Engineer: The target is the bacterial flagellar assembly factor FliW: MQGNRTRKADAVNVGDGDIAACCKVMTRRFGEIEVEPEQVIRMVSPVLGFPEARRFVLRQHGPGSVFLWLQSLENADLAFVVVRAGQVDVDYNPPLAEADRRELGLTAGQVPEFLLILTLKRTEKLKITANLLGPVALNTEKRLAKQVLLDPAHYDIALPLE

The starting minibinder is: NSEEGEGEGEFNVDEDEVLEVFKKADPNDQDIVGIAVMIYFAKQGLINYSVNEIIKEVEEAIPRAPPKVRKKLEEILEILKKYQ

Predicted structure:
Amino acid sequence: MQGNRTRKADAVNVGDGDIAACCKVMTRRFGEIEVEPEQVIRMVSPVLGFPEARRFVLRQHGPGSVFLWLQSLENADLAFVVVRAGQVDVDYNPPLAEADRRELGLTAGQVPEFLLILTLKRTEKLKITANLLGPVALNTEKRLAKQVLLDPAHYDIALPLE
Amino acid sequence: NSEEGEGEGEFNVDEDEVLEVFKKADPNDQDIVGIAVMIYFAKQGLINYSVNEIIKEVEEAIPRAPPKVRKKLEEILEILKKYQ
């Protein structure tokens, strides 16, 4: 059976203009997903190490799960496991440089959402750590995001989750 | 329910067994990290997943994984099956 015919049928939105466009995107974990334009998160600068991954969608793993998948729309094999920072530390509210705030389109007083990338720490015990030094800051209204680098004197790159 | 288990319903997978596989796996692969997170959170009581539910997640990941990742997921699967 040919998946290509489905993709050609989905191109019907091209004729209706961009506001009706629905992207069908292949992902390794979720198979083919449909992404509405409002769900697309655009990285104003790439996540470190992944220069070609500029657009993402955020998907909850399942009902009641505290972690989510930050899924690349360009690379089916790329997704980050993330948590919302408030799930780890309700007081986590790092100041952003003014340049970062402008790049993200944050208005005065607007607080971004912070997503923490989870990593596997290969030590004497199985540990999952959260990167509080390099969170993904997200303007939820404009759907713009940037991985920001904070002050290592104040933020841990690998905080163990407990 | 409590009649299914004697303890507090704890997820009882031996972390040391899976750790040896995770030490040799690609630490940046989405399924390696995701499965490790599921095991870790279930052990800590942060999610309500059974061993069987995590086994299903591993089984679904295997056919789509790159060969080196698939091999590690298969090793993890064999360990988890001891706890069914």

Where does it sit?

Analyst: Binder helix 3 lies on a hydrophobic patch that includes the target's Phe67, Trp69, Val81, Leu118 and Ile128. Helix 2 meets the target's stretch from Leu120 to Leu126, and acidic binder residues pair with the target's Arg28 and Arg29. Every structure and binding effect here is computed, not measured.

Engineer: By your best estimate, does D29N/E57L strengthen, weaken or preserve binding?

Analyst: It weakens it greatly, by this estimate. Binder Asp29 and Glu57 form salt bridges with the target's Arg28 and Arg29. The neutral replacements give up both, which suggests these arginines need acidic partners. The starting design remains the current lead.

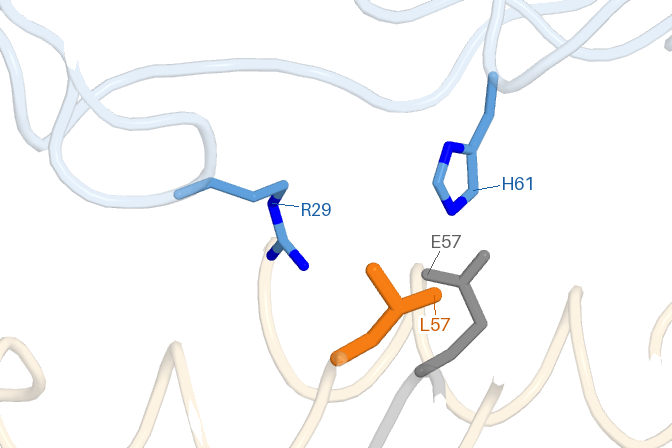
E57L near target Arg29 and His61, with the old side chain gray, the new one orange and target residues blue. In every panel, a dashed line is a polar contact in that particular model; some don't hold up in repeat predictions, and the text doesn't count them.

Engineer: Briefly, how does Q30N/A36V/V37T change binding?

Analyst: It erodes predicted binding severely, and no reliable pose emerges. All three replacements lie in helix 3. Binder Val37 normally rests against the target's Phe67, Leu118 and Ile128, where threonine's hydroxyl may be costly to bury, though nothing isolates that effect.

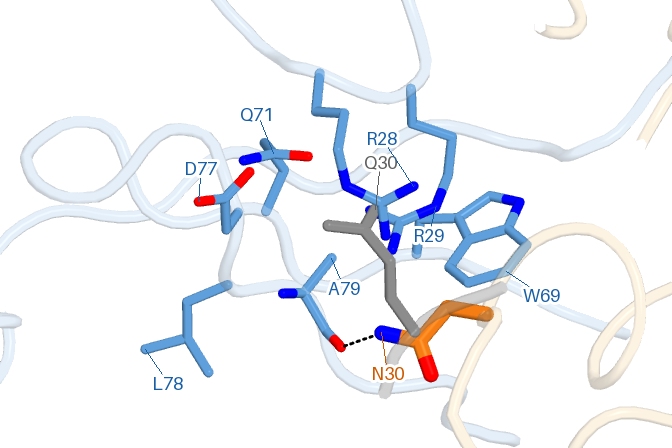
Q30N near target Arg28, Trp69, Asp77 and Ala79.

Engineer: What happens to binding in the F22W/M38L variant?

Analyst: It likely drops sharply. In helix 2, binder Trp22 keeps phenylalanine's contact with target Leu126 but misses Leu120. Binder Leu38 meets target His61 and Phe67 as methionine does, yet its neighbour Val37 loses target Leu118. The new shapes may unsettle the packing.

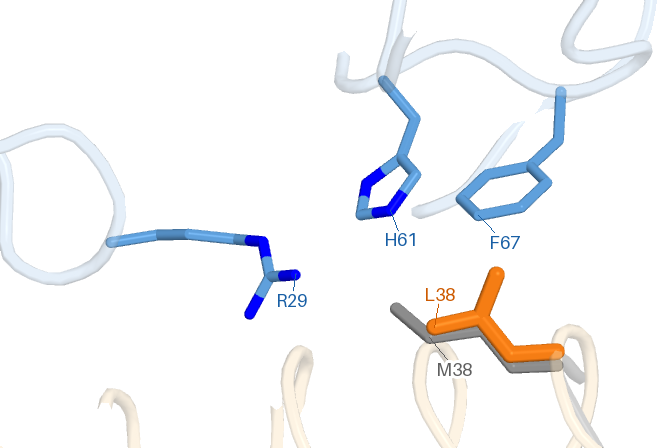
M38L near target His61 and Phe67.

Engineer: Would F22L/V33Y/Y40H be a gain or a loss?

Analyst: A large predicted loss. Binder Tyr33 reaches well beyond valine, hydrogen-bonding to the target backbone at Val81 and Leu118. But binder Leu22 gives up target Leu120, and His40 lacks tyrosine's packing and backbone hydrogen bond with target Leu161. The added contacts apparently cannot compensate.

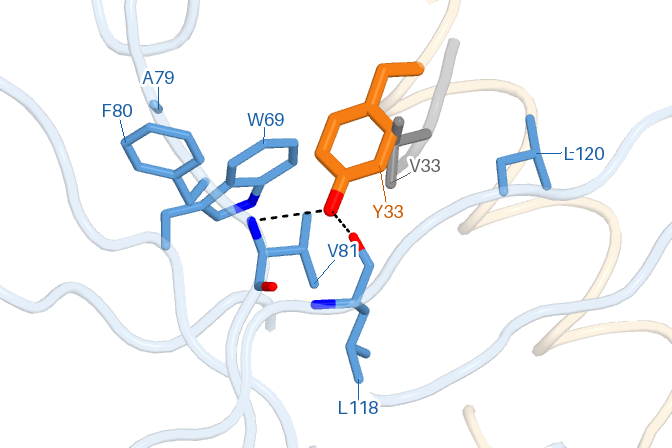
V33Y among target Trp69, Val81, Leu118 and Leu120.

Engineer: What is your estimate for Q30N/Q44F/I47Q: stronger, weaker or unchanged?

Analyst: Stronger, by this estimate, so it becomes the current lead. Binder positions 44 and 47, at the end of helix 3 and in the next loop, previously make no lasting contact. Now Phe44 lies against target Glu162, and Gln47's amide hydrogen-bonds to the target backbone at Gly64 and Val66. Binder Asn30 keeps glutamine's contacts except target Arg28. The wider footprint plausibly explains the gain.

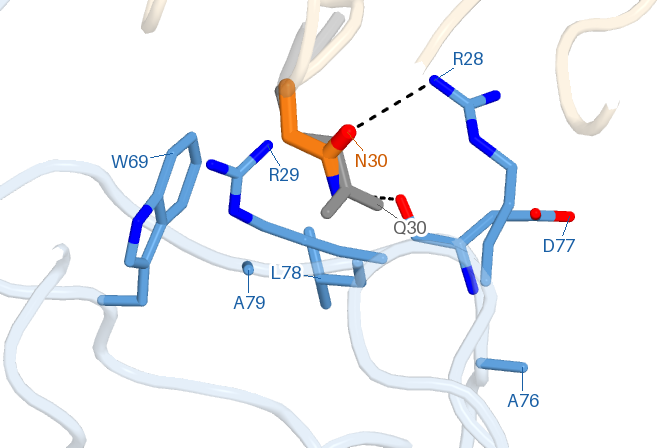
Q30N beside target Arg28, Trp69, Asp77 and Ala79.

Engineer: What does L19Y/E57R/R64K do to binding?

Analyst: It erodes it heavily in the prediction, leaving the pose uncertain. Binder Leu19 fits against the target's Arg122, Lys125 and Leu126, where tyrosine may be too bulky. E57R, in helix 4, swaps a salt bridge to target Arg29 for probable repulsion, while R64K keeps a positive charge nearby.

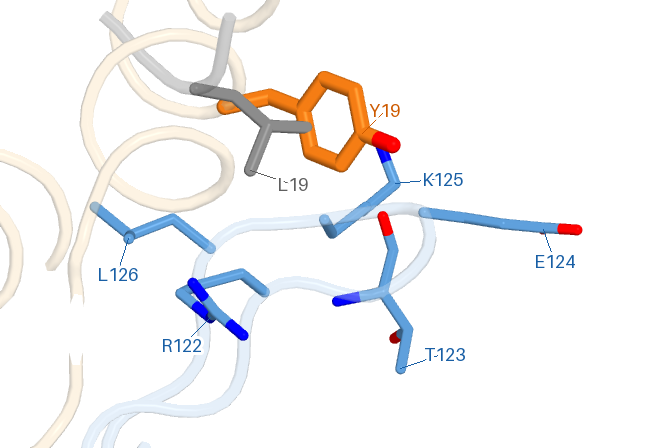
L19Y near target Arg122, Lys125 and Leu126, with the variant laid onto the earlier pose.

Engineer: What happens to binding with F22L/N30Q/Y40F?

Analyst: It likely goes down. Binder Leu22 and Gln30 only graze the target, and both hydrogen bonds at those positions disappear. Binder Phe40 retains most of tyrosine's packing but, lacking the hydroxyl, loses the bond to target Leu161's backbone.

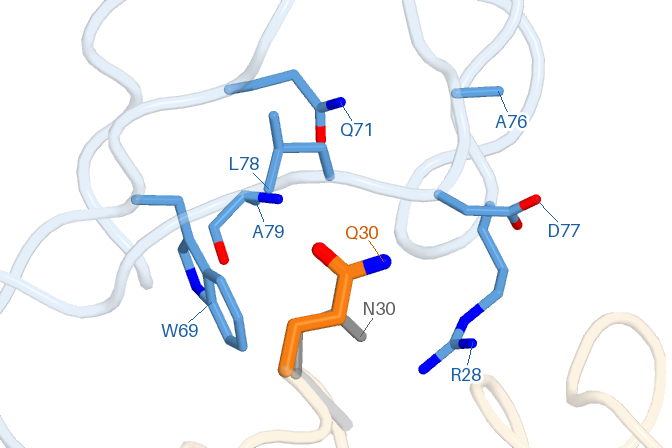
N30Q near target Trp69, Asp77 and Ala79.

Engineer: Is F22Y/N30Q a gain or a loss?

Analyst: A predicted loss. Binder Tyr22 adds contact with target Leu120, and Gln30 trades target Trp69 for Arg28. Nearby, binder Glu15 and Leu19 lose some packing. These modest shifts don't clearly explain the result.

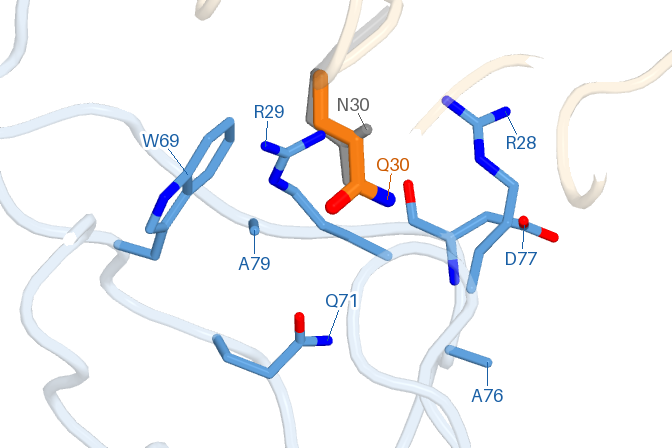
N30Q beside target Arg28, Trp69 and Asp77.

Engineer: Do you expect F22Q/V37I/P66W to strengthen, weaken or preserve binding?

Analyst: I expect it to weaken binding greatly, and the pose changes. Binder Ile37 leaves valine's site for the target's Leu133, Leu149 and Ile157. Binder Gln22 puts a polar group against target Leu120 and Leu126, and Trp66 leans on target Arg28. The original site may have little room beyond valine, but any of the three could contribute.

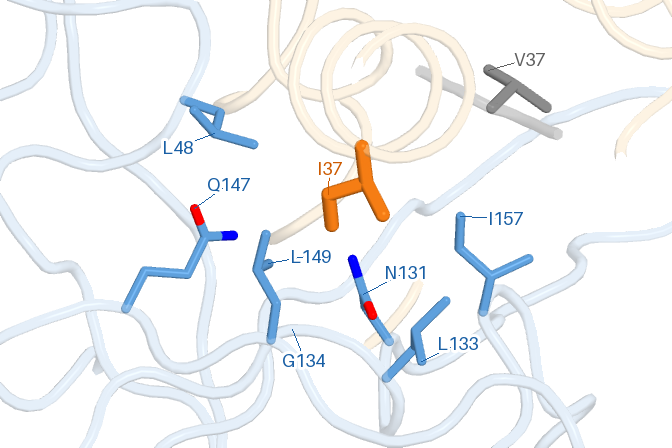
V37I near target Leu133, Leu149 and Ile157, with the old binder laid onto the new pose.

Engineer: How does D31R/P66E affect binding?

Analyst: It erodes computed binding severely, with no dependable pose. Binder Asp31 pairs with the target's Arg28 and Arg29, so an arginine there probably repels them. Binder Pro66, in a loop, only brushes Arg28, and glutamate there brings no rescue.

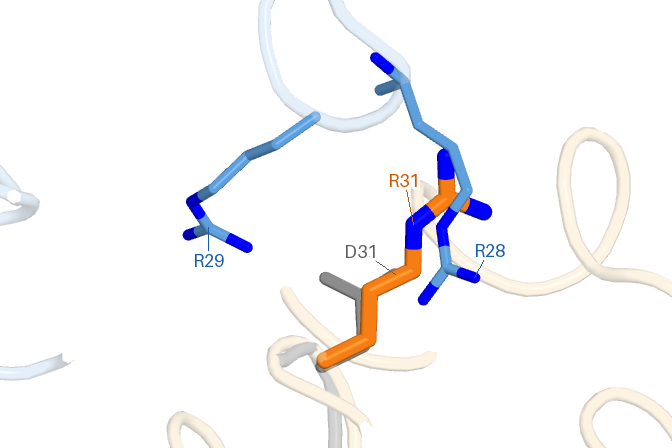
D31R near target Arg28 and Arg29, with the variant laid onto the earlier pose.

Engineer: Where does binding go in the K23H/Y40F variant?

Analyst: Likely far down. Binder His23 keeps the backbone bond to target Arg122 and adds a bond to Thr123. Binder Phe40, however, loses target Lys127 and Leu161, hydrogen bond included. That again suggests the hydroxyl matters, although His23 may share the blame.

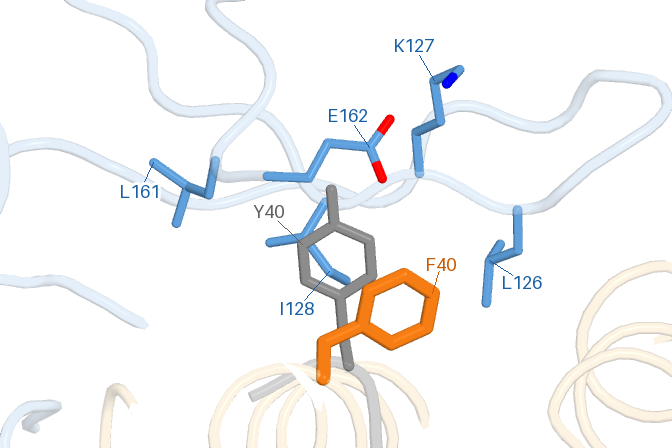
Y40F near target Lys127, Ile128 and Leu161.

Engineer: Would K23H/P27Y/V33I be a gain or a loss?

Analyst: A loss, as modelled. Binder Tyr27, in a loop, and Ile33 both gain contact with target Leu120, and new salt bridges form nearby. But binder His23 no longer holds target Arg122, and binder Glu15 lets go of target Leu126. Perhaps the larger residues nudge helix 2 out of place.

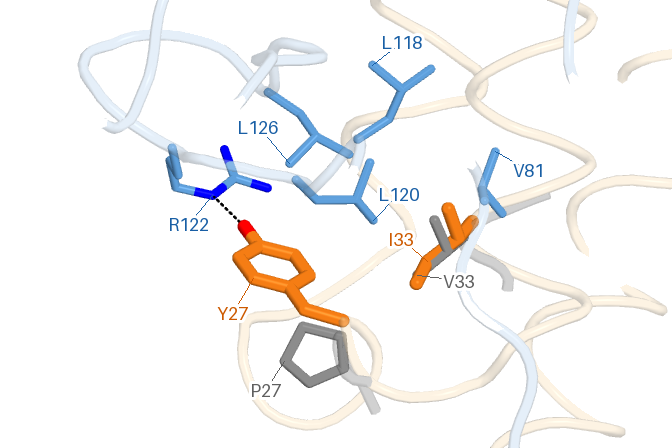
P27Y and V33I near target Val81, Leu120, Arg122 and Leu126.

Engineer: By your estimate, does E15L/A36V strengthen, weaken or preserve binding?

Analyst: It strengthens it, by this estimate, and becomes the current lead. Binder Val36 spans target Leu120 and Leu126, where alanine reaches only Leu120, and binder Phe22 regains Leu120. Binder Leu15 merely skims Leu126, without glutamate's hydrogen bond, and helix 3 sheds some other contacts. Better hydrophobic filling is a plausible cause, though the replacements aren't separated. Since Asn30 and Val36 both sit in the current lead, V37T looks more suspect in their earlier combination.

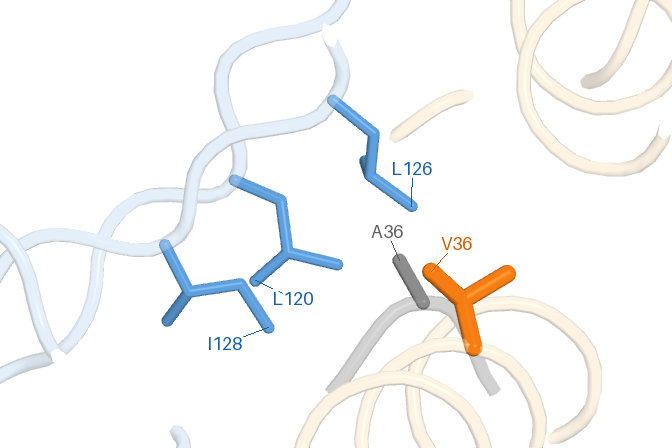
A36V near target Leu120 and Leu126.

Engineer: How does L19I/F22L/Q47A change binding?

Analyst: It erodes predicted binding drastically, and no convincing pose remains. The replacements reshape binder Leu19 and shrink Phe22, both against target Arg122 and Leu126. They also remove binder Gln47's bonds to the target backbone, so two separate anchors probably suffer together.

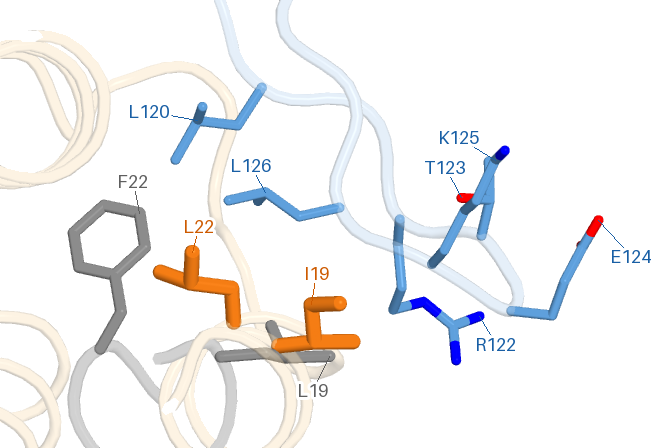
L19I and F22L near target Leu120, Arg122 and Leu126.

Engineer: What happens to binding in the P27N/F44I/P66W variant?

Analyst: It likely stays put, and the current lead is kept. Binder Asn27 hydrogen-bonds to target Arg122 in place of proline's packing. Binder Ile44 keeps target Glu162 and adds Leu161, while position 66 makes no lasting contact either way. These positions seem tolerant.

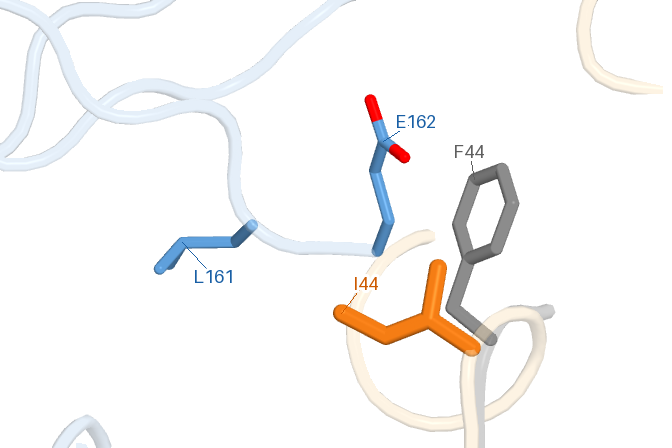
F44I near target Leu161 and Glu162.

Engineer: Gain or loss for L15I/G34K/L46V?

Analyst: A large predicted loss, with the pose in doubt. Binder Gly34 lies close to the target's His61, Phe67 and Trp69, probably leaving no room for a long, charged lysine. L46V also shortens a binder contact with target Leu161, whereas position 15 is only marginally involved.

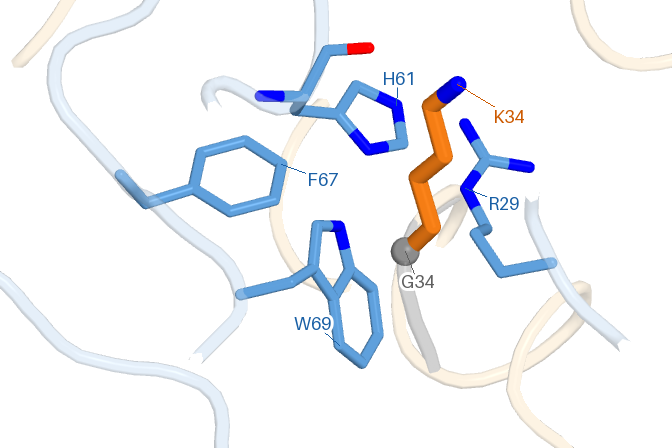
G34K near target His61, Phe67 and Trp69, with the variant laid onto the earlier pose.

Engineer: Would you estimate that D16Q/K23W/A25W strengthens, weakens or preserves binding?

Analyst: It weakens it substantially, by this estimate. Binder Gln16 loses aspartate's salt bridge to target Lys125. The tryptophans hardly engage, giving up hydrogen bonds to target Thr123 and Arg122. Their bulk may push that target loop away.

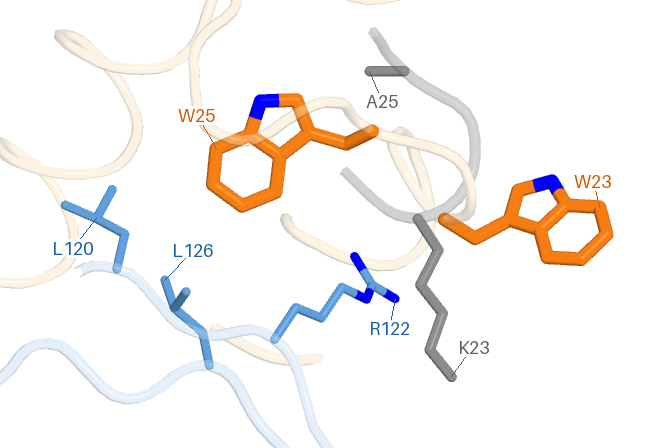
K23W and A25W near target Leu120, Arg122 and Leu126, with the old binder laid onto the new pose.

Engineer: Briefly, what does L15M/F22D do to binding?

Analyst: It erodes modelled binding sharply. Binder Met15 skims target Leu126 just as leucine does. Binder Asp22 gains a salt bridge to target Arg122 but abandons Leu120 and Leu126, and binder Lys23 loses its hold on Thr123. A charge pair seems a poor substitute for the ring's hydrophobic packing.

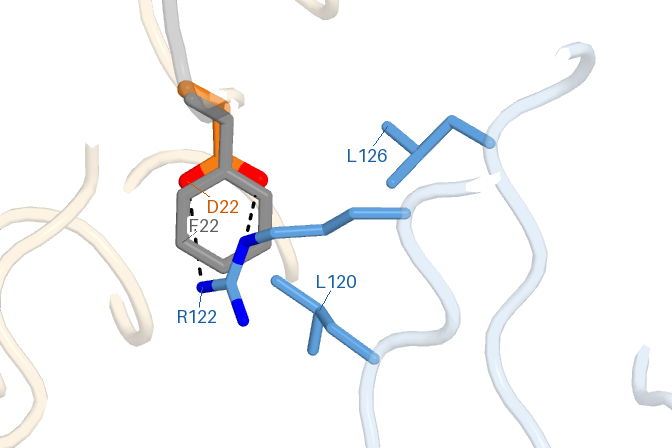
F22D near target Leu120, Arg122 and Leu126.

Engineer: Which design comes out best overall?

Analyst: The one carrying E15L/Q30N/A36V/Q44F/I47Q, predicted to bind far better than the start, with a confidently modelled interface: NSEEGEGEGEFNVDLDEVLEVFKKADPNDNDIVGIVVMIYFAKFGLQNYSVNEIIKEVEEAIPRAPPKVRKKLEEILEILKKYQ

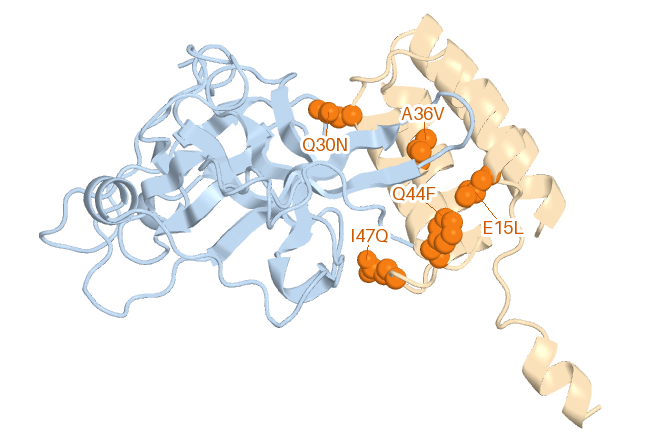
The final complex, with the target pale blue, the binder pale orange and side chains that differ from the start as orange spheres.

Engineer: So what does this target want from a binder?

Analyst: The predictions favor a snug hydrophobic core, though replacements come in groups, so individual roles are inferred. Binder Leu19, Phe22 and Val36 cover the target's Leu120 to Leu126 stretch, and every variant replacing Phe22 fares worse. Binder Val37, Met38 and Phe41 cover target Phe67 and its surroundings, with Gly34 staying small. Binder Tyr40 supplies both a ring and a hydroxyl near target Ile128 and Leu161.

Around that core, the predictions favor acids at binder positions 29, 31 and 57 facing target Arg28 and Arg29, and at 16 facing Lys125. They also favor asparagine at 30, a hydrophobic residue at 44, and glutamine at 47 to bond with the target backbone. They disfavor new positive charges near those arginines, extra bulk at binder positions 23, 25 and 34, and polar replacements in the core.